Binder design against a non-heme iron oxygenase ferredoxin subunit

The target is the non-heme iron oxygenase ferredoxin subunit from Pseudomonadota.

Target sequence: MSAWTDIGAAADLADSARLLAEIDGYYLQCVQVGGDLYAFEDRCTHDDAPLDDAEIEGREIICPRHGSRFCLRTGAALTPPAYEPLRIFEVRQHGDRIEVRAP

Starting minibinder: GAAALAELRAVLRAVDRGEVSFRLLRRARRVNRDAGEDDPAQRRLLEEIFRRAVRLIPDRDASARLQLNYYVRRYMGRRYASLEALVASPEYRR

Predicted structure:
Amino acid sequence: MSAWTDIGAAADLADSARLLAEIDGYYLQCVQVGGDLYAFEDRCTHDDAPLDDAEIEGREIICPRHGSRFCLRTGAALTPPAYEPLRIFEVRQHGDRIEVRAP
Amino acid sequence: GAAALAELRAVLRAVDRGEVSFRLLRRARRVNRDAGEDDPAQRRLLEEIFRRAVRLIPDRDASARLQLNYYVRRYMGRRYASLEALVASPEYRR
């Protein structure tokens, strides 16, 4: 069973900021939207582009290269040219910290 | 360009004052990306910002080091495969 990994302060998600980390070979991103936490692989599945400054619209993240949209909750690729989902990580707030775990 | 260099120098001065935060480092990354990432002077400033920031973050802060490793690999991955490689480099040890 994977252990929870502390990736930063919950306060660092304020004002649409993001937590970014590299864990076990994965680049991951964590965001808070409407009080909900989402953690996902920071990699567009179409061309491996980073998503670190990709636009978030509602609960979708939009790859800046070719405009593939992904659902933050499920990782689902919602528009081409991506067809594969983002890997989703478990995420929680534990005290004032944000922790993630591989599914 | 000249505006991007001025902004990166301002970030470097803030890091030198001990004002290290990931918001500040993300700002430096964004400035460099928006101005075009092929400028060697901008690249050198960005690398210096991160080298100094790494020195100010204690080894015991594991979450900060995971975040630093992301930035080193994403920003400086053509030069350094990891935070460990950056720390081991001659440039860091100066």
């Amino acid at each position: 069973m994977s252990a929870w990994t502390d990736i930063g302060a919950a306060a660092d998600l304020a004002d649409s900021a993001r937590l970014l980390a590299e864990i076990d070979g994965y680049y991951l991103q964590c965001v808070q939207v409407g009080g909900d936490l989402y953690a996902f692989e920071d990699r567009c599945t179409h061309d491996d582009a980073p998503l670190d400054d990709a636009e978030i619209e509602g609960r979708e993240i939009i790859c800046p290269r070719h405009g593939s949209r992904f659902c933050l909750r499920t990782g689902a690729a919602l528009t081409p040219p991506a067809y594969e989902p983002l890997r989703i990580f478990e995420v929680r707030q534990h005290g004032d910290r944000i922790e993630v775990r591989a599914p | 360009g000249a505006a991007a260099l001025a902004e990166l120098r301002a970030v470097l001065r803030a890091v030198d004052r001990g004002e290290v935060s990931f918001r500040l480092l993300r700002r430096a990354r964004r400035v460099n990306r928006d101005a075009g990432e092929d400028d060697p002077a901008q690249r050198r400033l960005l690398e210096e910002i991160f080298r100094r920031a790494v020195r100010l973050i204690p080894d015991r802060d594991a979450s900060a080091r995971l975040q630093l490793n992301y930035y080193v690999r994403r920003y400086m991955g053509r030069r350094y495969a990891s935070l460990e490689a950056l720390v081991a480099s001659p440039e860091y040890r100066r």

All structures and outcomes here are computed predictions, untested by experiment.

1. What happens on changing binder tyrosine 70 to methionine? The tyrosine lies against target Leu20, Ala21, Tyr27 and Asp42, hydrogen-bonding to the last. Prediction: The variant is expected to bind far more weakly than the starting design, and has no reliable modelled position on the target. A flexible thioether probably cannot replace the broad ring and its hydroxyl.

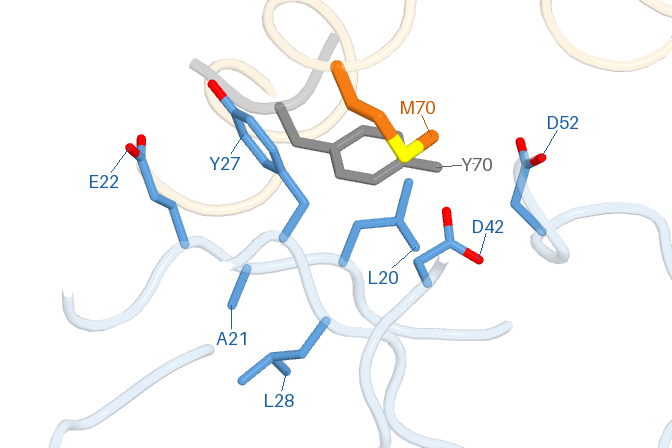
Tyrosine 70 (gray) to methionine (orange), with target residues in blue, including Leu20, Tyr27 and Asp42. Each close-up shows one of several predicted models, with close polar atoms joined by dashes; the text follows the consensus of the predictions, so the two can differ.

2. What about binder glutamine 67 to methionine? The glutamine hydrogen-bonds to the backbone of target Ile7. Prediction: It scores about level with the starting design, which is retained. Met67 only grazes target Leu20 and Ala21, while binder Arg29 gains a salt bridge to target Asp53. The hydrogen bond seems dispensable, or its loss is offset elsewhere.

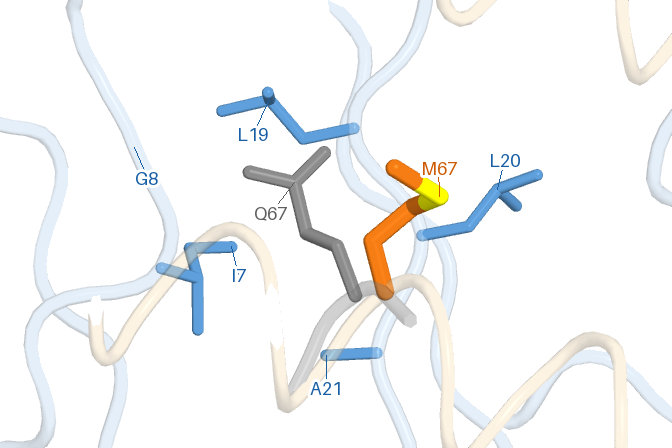
Glutamine 67 to methionine, with target Ile7, Leu20 and Ala21.

3. How do binder arginine 30 to tyrosine and arginine 73 to tyrosine fare? Arg30 brushes target Asp53; Arg73 salt-bridges target Glu22 and hydrogen-bonds to target Tyr27. Prediction: Computed affinity decreases sharply, and the binding arrangement becomes uncertain. Removing two positive charges facing acidic residues is a plausible cause.

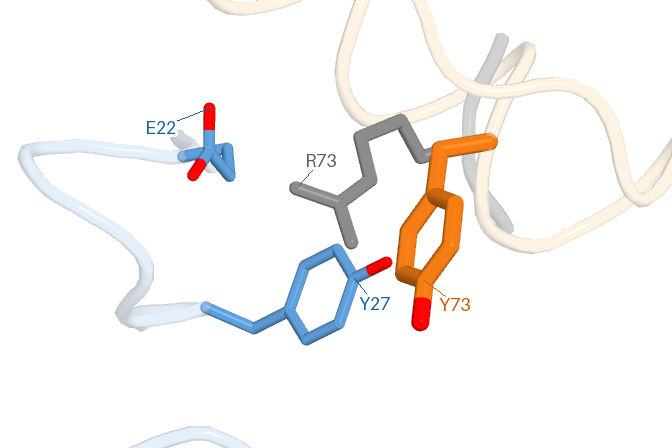
Arginine 73 to tyrosine, overlaid on the earlier pose with target Glu22 and Tyr27.

4. What follows from binder arginine 26 to tryptophan and serine 63 to lysine? Arg26 hydrogen-bonds to target Arg18's backbone; Ser63 sits against target Asp6 and Ile7 and hydrogen-bonds to target Arg97. Prediction: The pair scores far below the starting design, with no dependable placement. Tryptophan may be too bulky, or lysine may crowd and repel target Arg97.

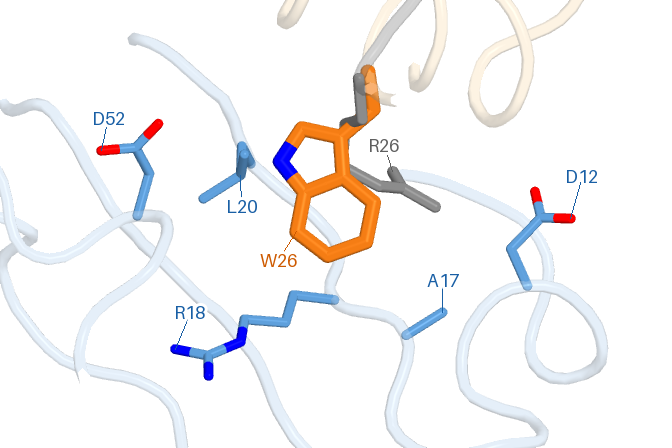
Arginine 26 to tryptophan, overlaid on the earlier pose with target Arg18 and Leu20.

5. What if the binder changes arginine 33 to phenylalanine, glutamine 67 to arginine and tyrosine 70 to arginine? The originals meet target Asp53, Ile7 and the Leu20–Tyr27 patch, respectively. Prediction: The variant is predicted to bind much worse, and its contacts are unresolved. Losing binder Tyr70 could suffice, given variant 1.

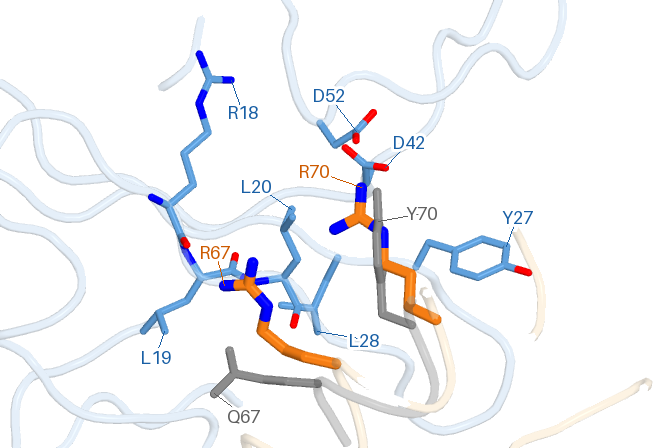
Tyrosine 70 and glutamine 67 to arginine, overlaid on the earlier pose with target Leu20 and Asp42.

6. How does binder leucine 66 to phenylalanine compare? The leucine rests on target Ile23 and shares a backbone-to-backbone hydrogen bond with target Glu22. Prediction: This edit is expected to reduce affinity greatly, and no convincing complex emerges. With the backbones so close, there may be no room for a rigid ring.

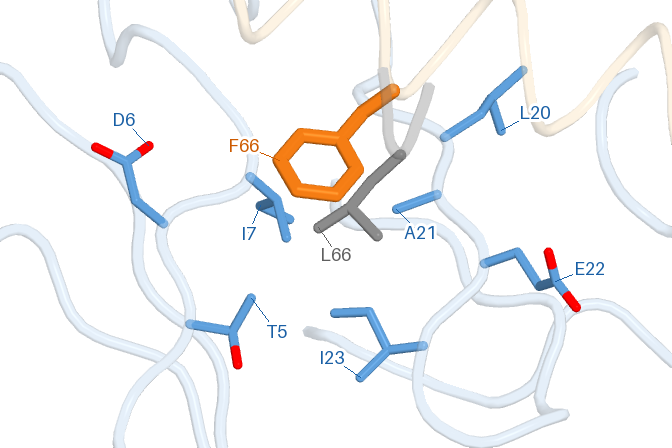
Leucine 66 to phenylalanine, with target Glu22 and Ile23.

7. What comes of binder arginine 23 to leucine, arginine 26 to glutamine and arginine 73 to tyrosine? The first two hydrogen-bond to the target backbone at Ala14 and Arg18; the third pairs with target Glu22. Prediction: Modelled affinity decreases, and the binder's placement is unclear. Lost positive charge may matter, although the edits cannot be separated.

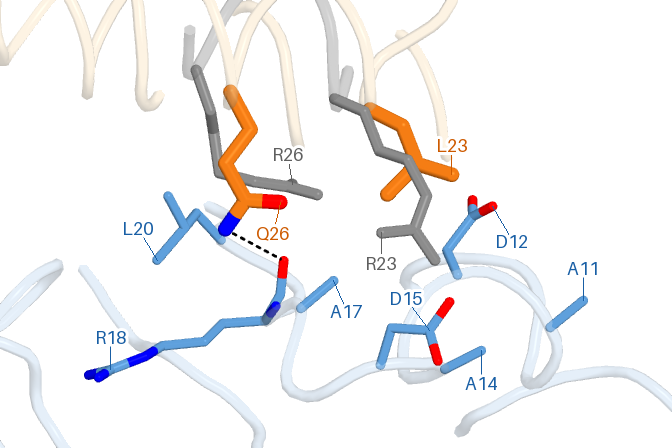
Arginine 26 to glutamine and arginine 23 to leucine, with target Ala14, Asp15 and Arg18.

8. What does binder tyrosine 71 to asparagine do? The ring leans on target Leu20. Prediction: The variant is predicted to bind more weakly than the starting design. Asn71 makes no lasting contact, probably being too short and polar to cover the leucine.

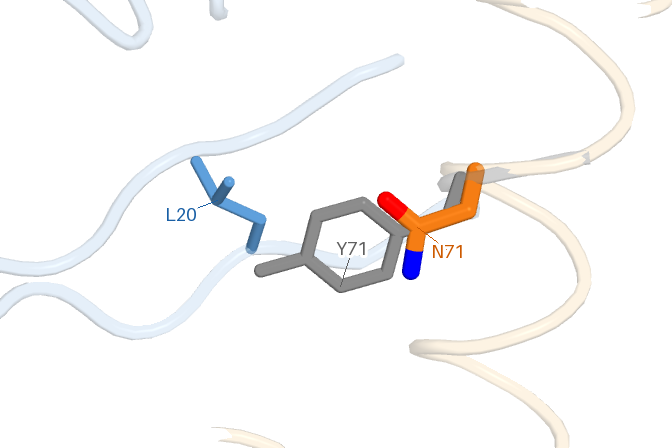
Tyrosine 71 to asparagine, with target Leu20.

9. How about binder arginine 29 to glutamate, arginine 30 to lysine and arginine 73 to glutamate? The first two skim target Asp52 and Asp53; the third engages target Glu22 and Tyr27. Prediction: It scores far below the starting design, without a trustworthy bound structure. The new carboxylates are likely repelled by this acidic surface.

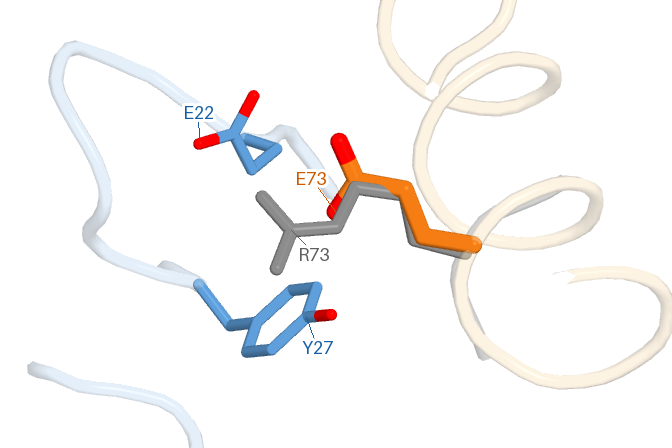
Arginine 73 to glutamate, overlaid on the earlier pose with target Glu22 and Tyr27.

10. What results from binder tyrosine 70 to threonine and arginine 74 to glutamate? Both originals hydrogen-bond to target Asp42; Arg74 also salt-bridges it and lies along target Tyr27 and Pro50. Prediction: Expected affinity decreases steeply, leaving the interface undefined. Losing the ring and setting acid against acid could both contribute.

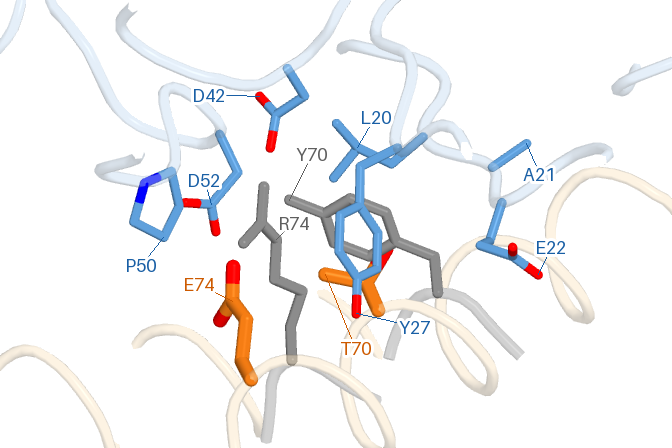
Tyrosine 70 to threonine and arginine 74 to glutamate, overlaid on the earlier pose with target Tyr27 and Asp42.

11. Where do binder arginine 33 to histidine, leucine 66 to tryptophan and tyrosine 70 to arginine lead? The originals touch target Asp53, Ile23 and the Leu20–Tyr27 patch, respectively. Prediction: Much weaker binding is expected, with no settled orientation. This echoes variants 1 and 6, suggesting lost packing at binder position 70 and crowding at 66.

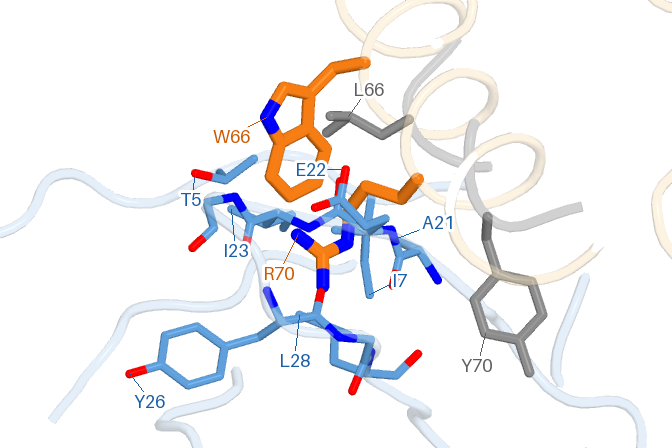
Tyrosine 70 to arginine and leucine 66 to tryptophan, overlaid on the earlier pose with target Ile23 and Tyr27.

12. What about binder leucine 24 to alanine, arginine 43 to glutamine and tyrosine 75 to serine? None of the originals steadily touches the target. Prediction: The variant is predicted to bind more tightly and becomes the best design so far. The new residues also lack steady contacts. Binder Arg23 gains a salt bridge and backbone hydrogen bond with target Asp15, and binder Arg26 reaches target Ser16's backbone. The benefit may be indirect, and no single edit can be credited.

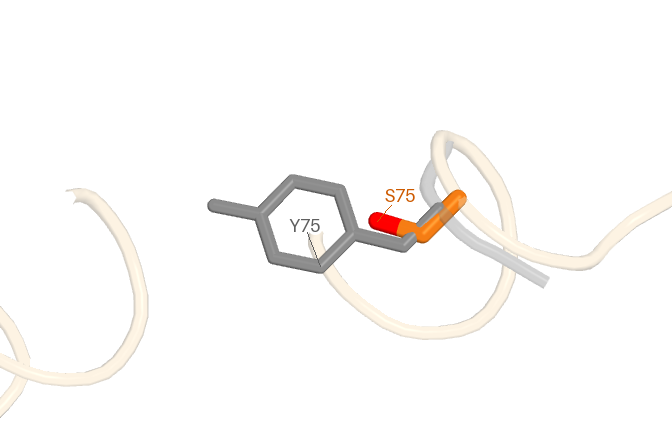
Tyrosine 75 to serine, with no target residue near enough to draw.

13. What happens with binder asparagine 69 to arginine? The asparagine hydrogen-bonds to target Glu22. Prediction: The edit is expected to enhance affinity over variant 12 and is carried forward. Arg69 lies along target Glu22, salt-bridges it and hydrogen-bonds to its backbone. Its reach and charge probably explain the gain, even though the bonds just acquired by binder Arg23 and Arg26 disappear.

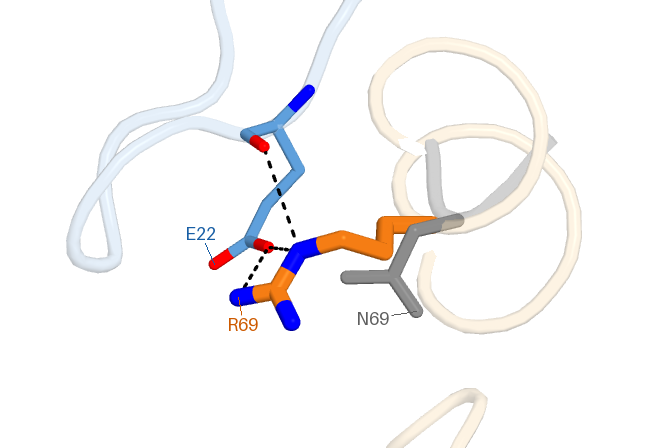
Asparagine 69 to arginine, with target Glu22.

14. How do binder proline 58 to alanine and serine 75 to tyrosine fare? Neither original holds a target contact. Prediction: Computed affinity increases over variant 13, and both edits are kept. Ala58 makes no steady contact, but the restored Tyr75 now rests against target Asp52 and hydrogen-bonds to it. Some contacts lapse, including binder Arg73's hydrogen bond to target Tyr27. The tyrosine's reach may help, as may freeing the backbone from proline.

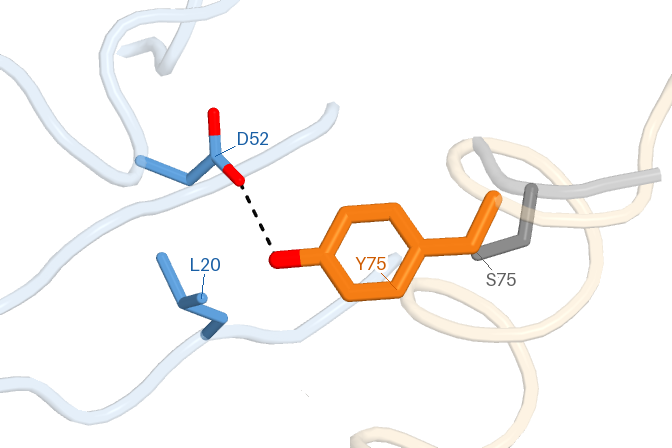
Serine 75 to tyrosine, with target Leu20 and Asp52.

15. What follows from binder arginine 23 to glutamate and glutamine 67 to tryptophan? Arg23 now touches target Ser16 and hydrogen-bonds to target Asp15's backbone; Gln67 bonds to target Ile7's. Prediction: The pair scores far below variant 14, the best design so far. Glu23 merely grazes target Ala17, and Trp67 skims target Leu20 and Ala21. Since methionine is tolerated at 67, charge reversal or tryptophan's bulk seems a likelier cause than losing glutamine.

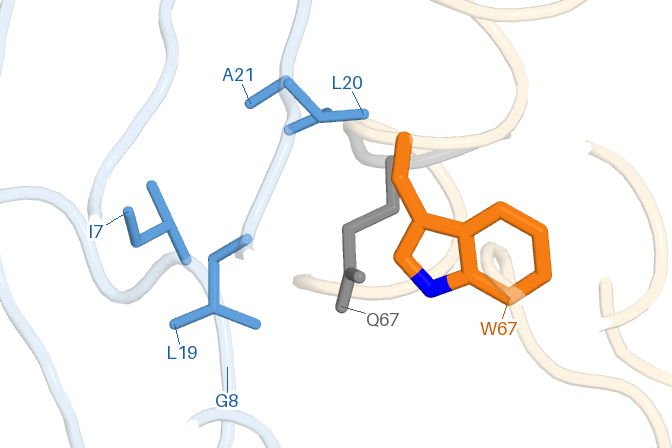
Glutamine 67 to tryptophan, with target Ile7, Leu20 and Ala21.

16. What if the binder changes alanine 62 to arginine, serine 63 to tyrosine and arginine 69 to tyrosine? Ala62 brushes target Asp6, Ser63 meets target Asp6, Ile7 and Arg97, and Arg69 pairs with target Glu22. Prediction: It is predicted to bind far worse than variant 14 and cannot be placed reliably. Crowding at binder position 63 and the lost charge at 69 are plausible reasons.

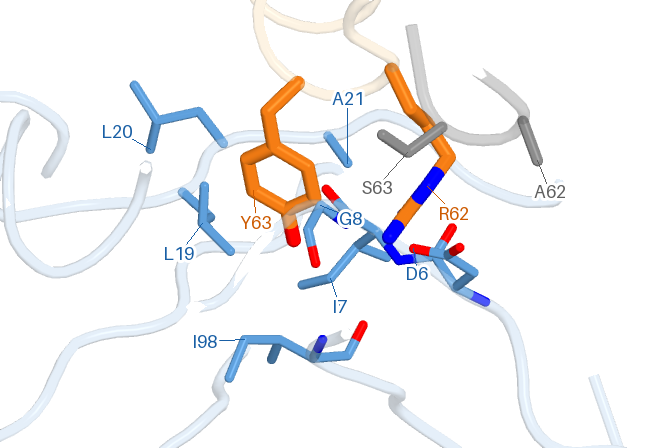
Serine 63 to tyrosine and alanine 62 to arginine, overlaid on the earlier pose with target Asp6 and Ile7.

17. What does binder tyrosine 70 to lysine do? The tyrosine still contacts target Leu20, Ala21, Tyr27 and Asp42. Prediction: Modelled affinity decreases greatly from the best design so far, with no clear binding mode. Even near target Asp42, a positive charge apparently cannot substitute for the ring and hydroxyl.

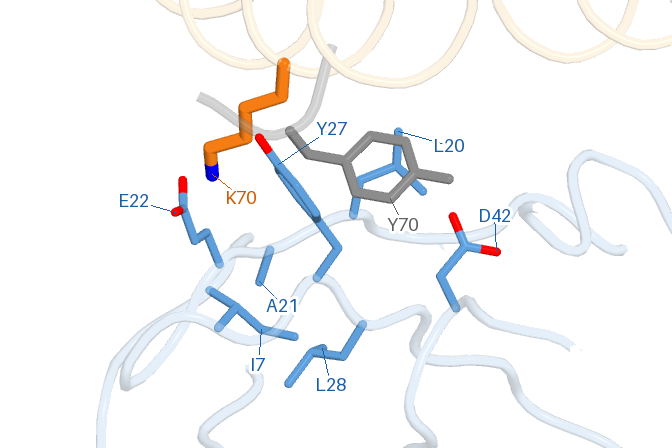
Tyrosine 70 to lysine, with target Leu20, Tyr27 and Asp42.

18. How about binder alanine 62 to glutamine, arginine 69 to asparagine and tyrosine 71 to phenylalanine? The originals respectively graze target Asp6, salt-bridge target Glu22 and cover target Leu20. Prediction: The combination scores below variant 14. Gln62 has no stable contact, Asn69 keeps only a hydrogen bond to target Glu22, and Phe71 still covers the leucine. Variant 13 points to the lost salt bridge as a likely cause.

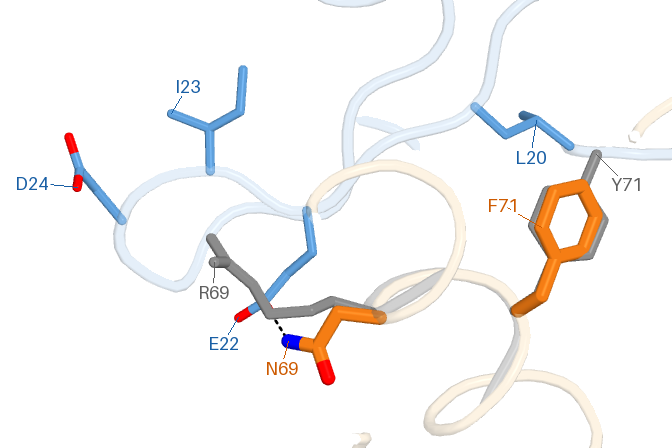
Arginine 69 to asparagine and tyrosine 71 to phenylalanine, with target Leu20 and Glu22.

19. What comes of binder aspartate 61 to asparagine and arginine 69 to asparagine? The originals salt-bridge target Arg97 and Glu22, respectively. Prediction: Together they are expected to reduce affinity greatly relative to variant 14. Asn61 and Asn69 scarcely reach target Asp12 and Glu22, and binder Ser63 loses its contacts. Removing both bridges may loosen this end of the interface.

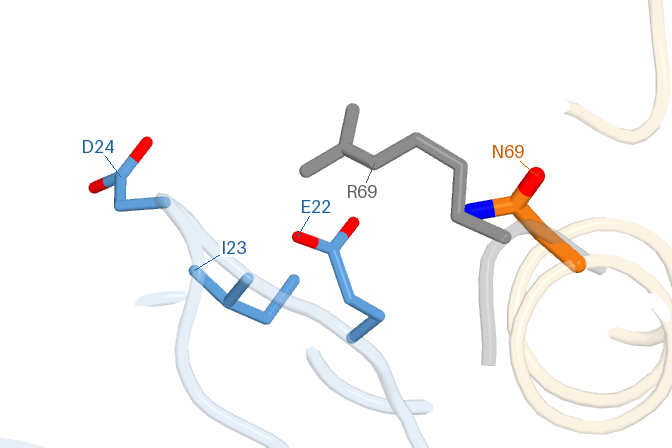
Arginine 69 to asparagine, with target Glu22, Ile23 and Asp24.

Variant 14 is the best overall, predicted to bind far better than the start, with a confidently modelled interface. It carries leucine 24 to alanine, arginine 43 to glutamine, proline 58 to alanine and asparagine 69 to arginine.

Final sequence: GAAALAELRAVLRAVDRGEVSFRALRRARRVNRDAGEDDPAQQRLLEEIFRRAVRLIADRDASARLQLRYYVRRYMGRRYASLEALVASPEYRR

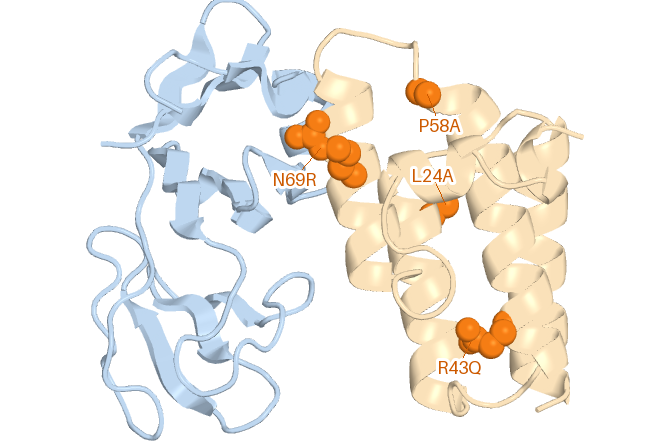
The final complex, with the target pale blue, the binder pale orange and side chains differing from the start as orange spheres.

The predictions favor an interface centred on the binder's fourth helix. Binder Tyr70 spans target Leu20, Ala21, Tyr27 and Asp42, and an aromatic ring at 71 covers target Leu20. Binder arginines 69 and 73 pair with target Glu22, and arginine 74 with target Asp42. Serine at binder position 63 and leucine at 66 appear to suit the close approach, while 67 accepts glutamine or methionine. Around the edge, binder Asp61 meets target Arg97, binder Tyr75 meets target Asp52, and binder arginines 23, 26 and 33 add polar contacts. The predictions disfavor replacing Tyr70, an aromatic at 66 and asparagine at 71. Combined edits also suggest avoiding bulk at 63 and glutamates in place of the interface arginines.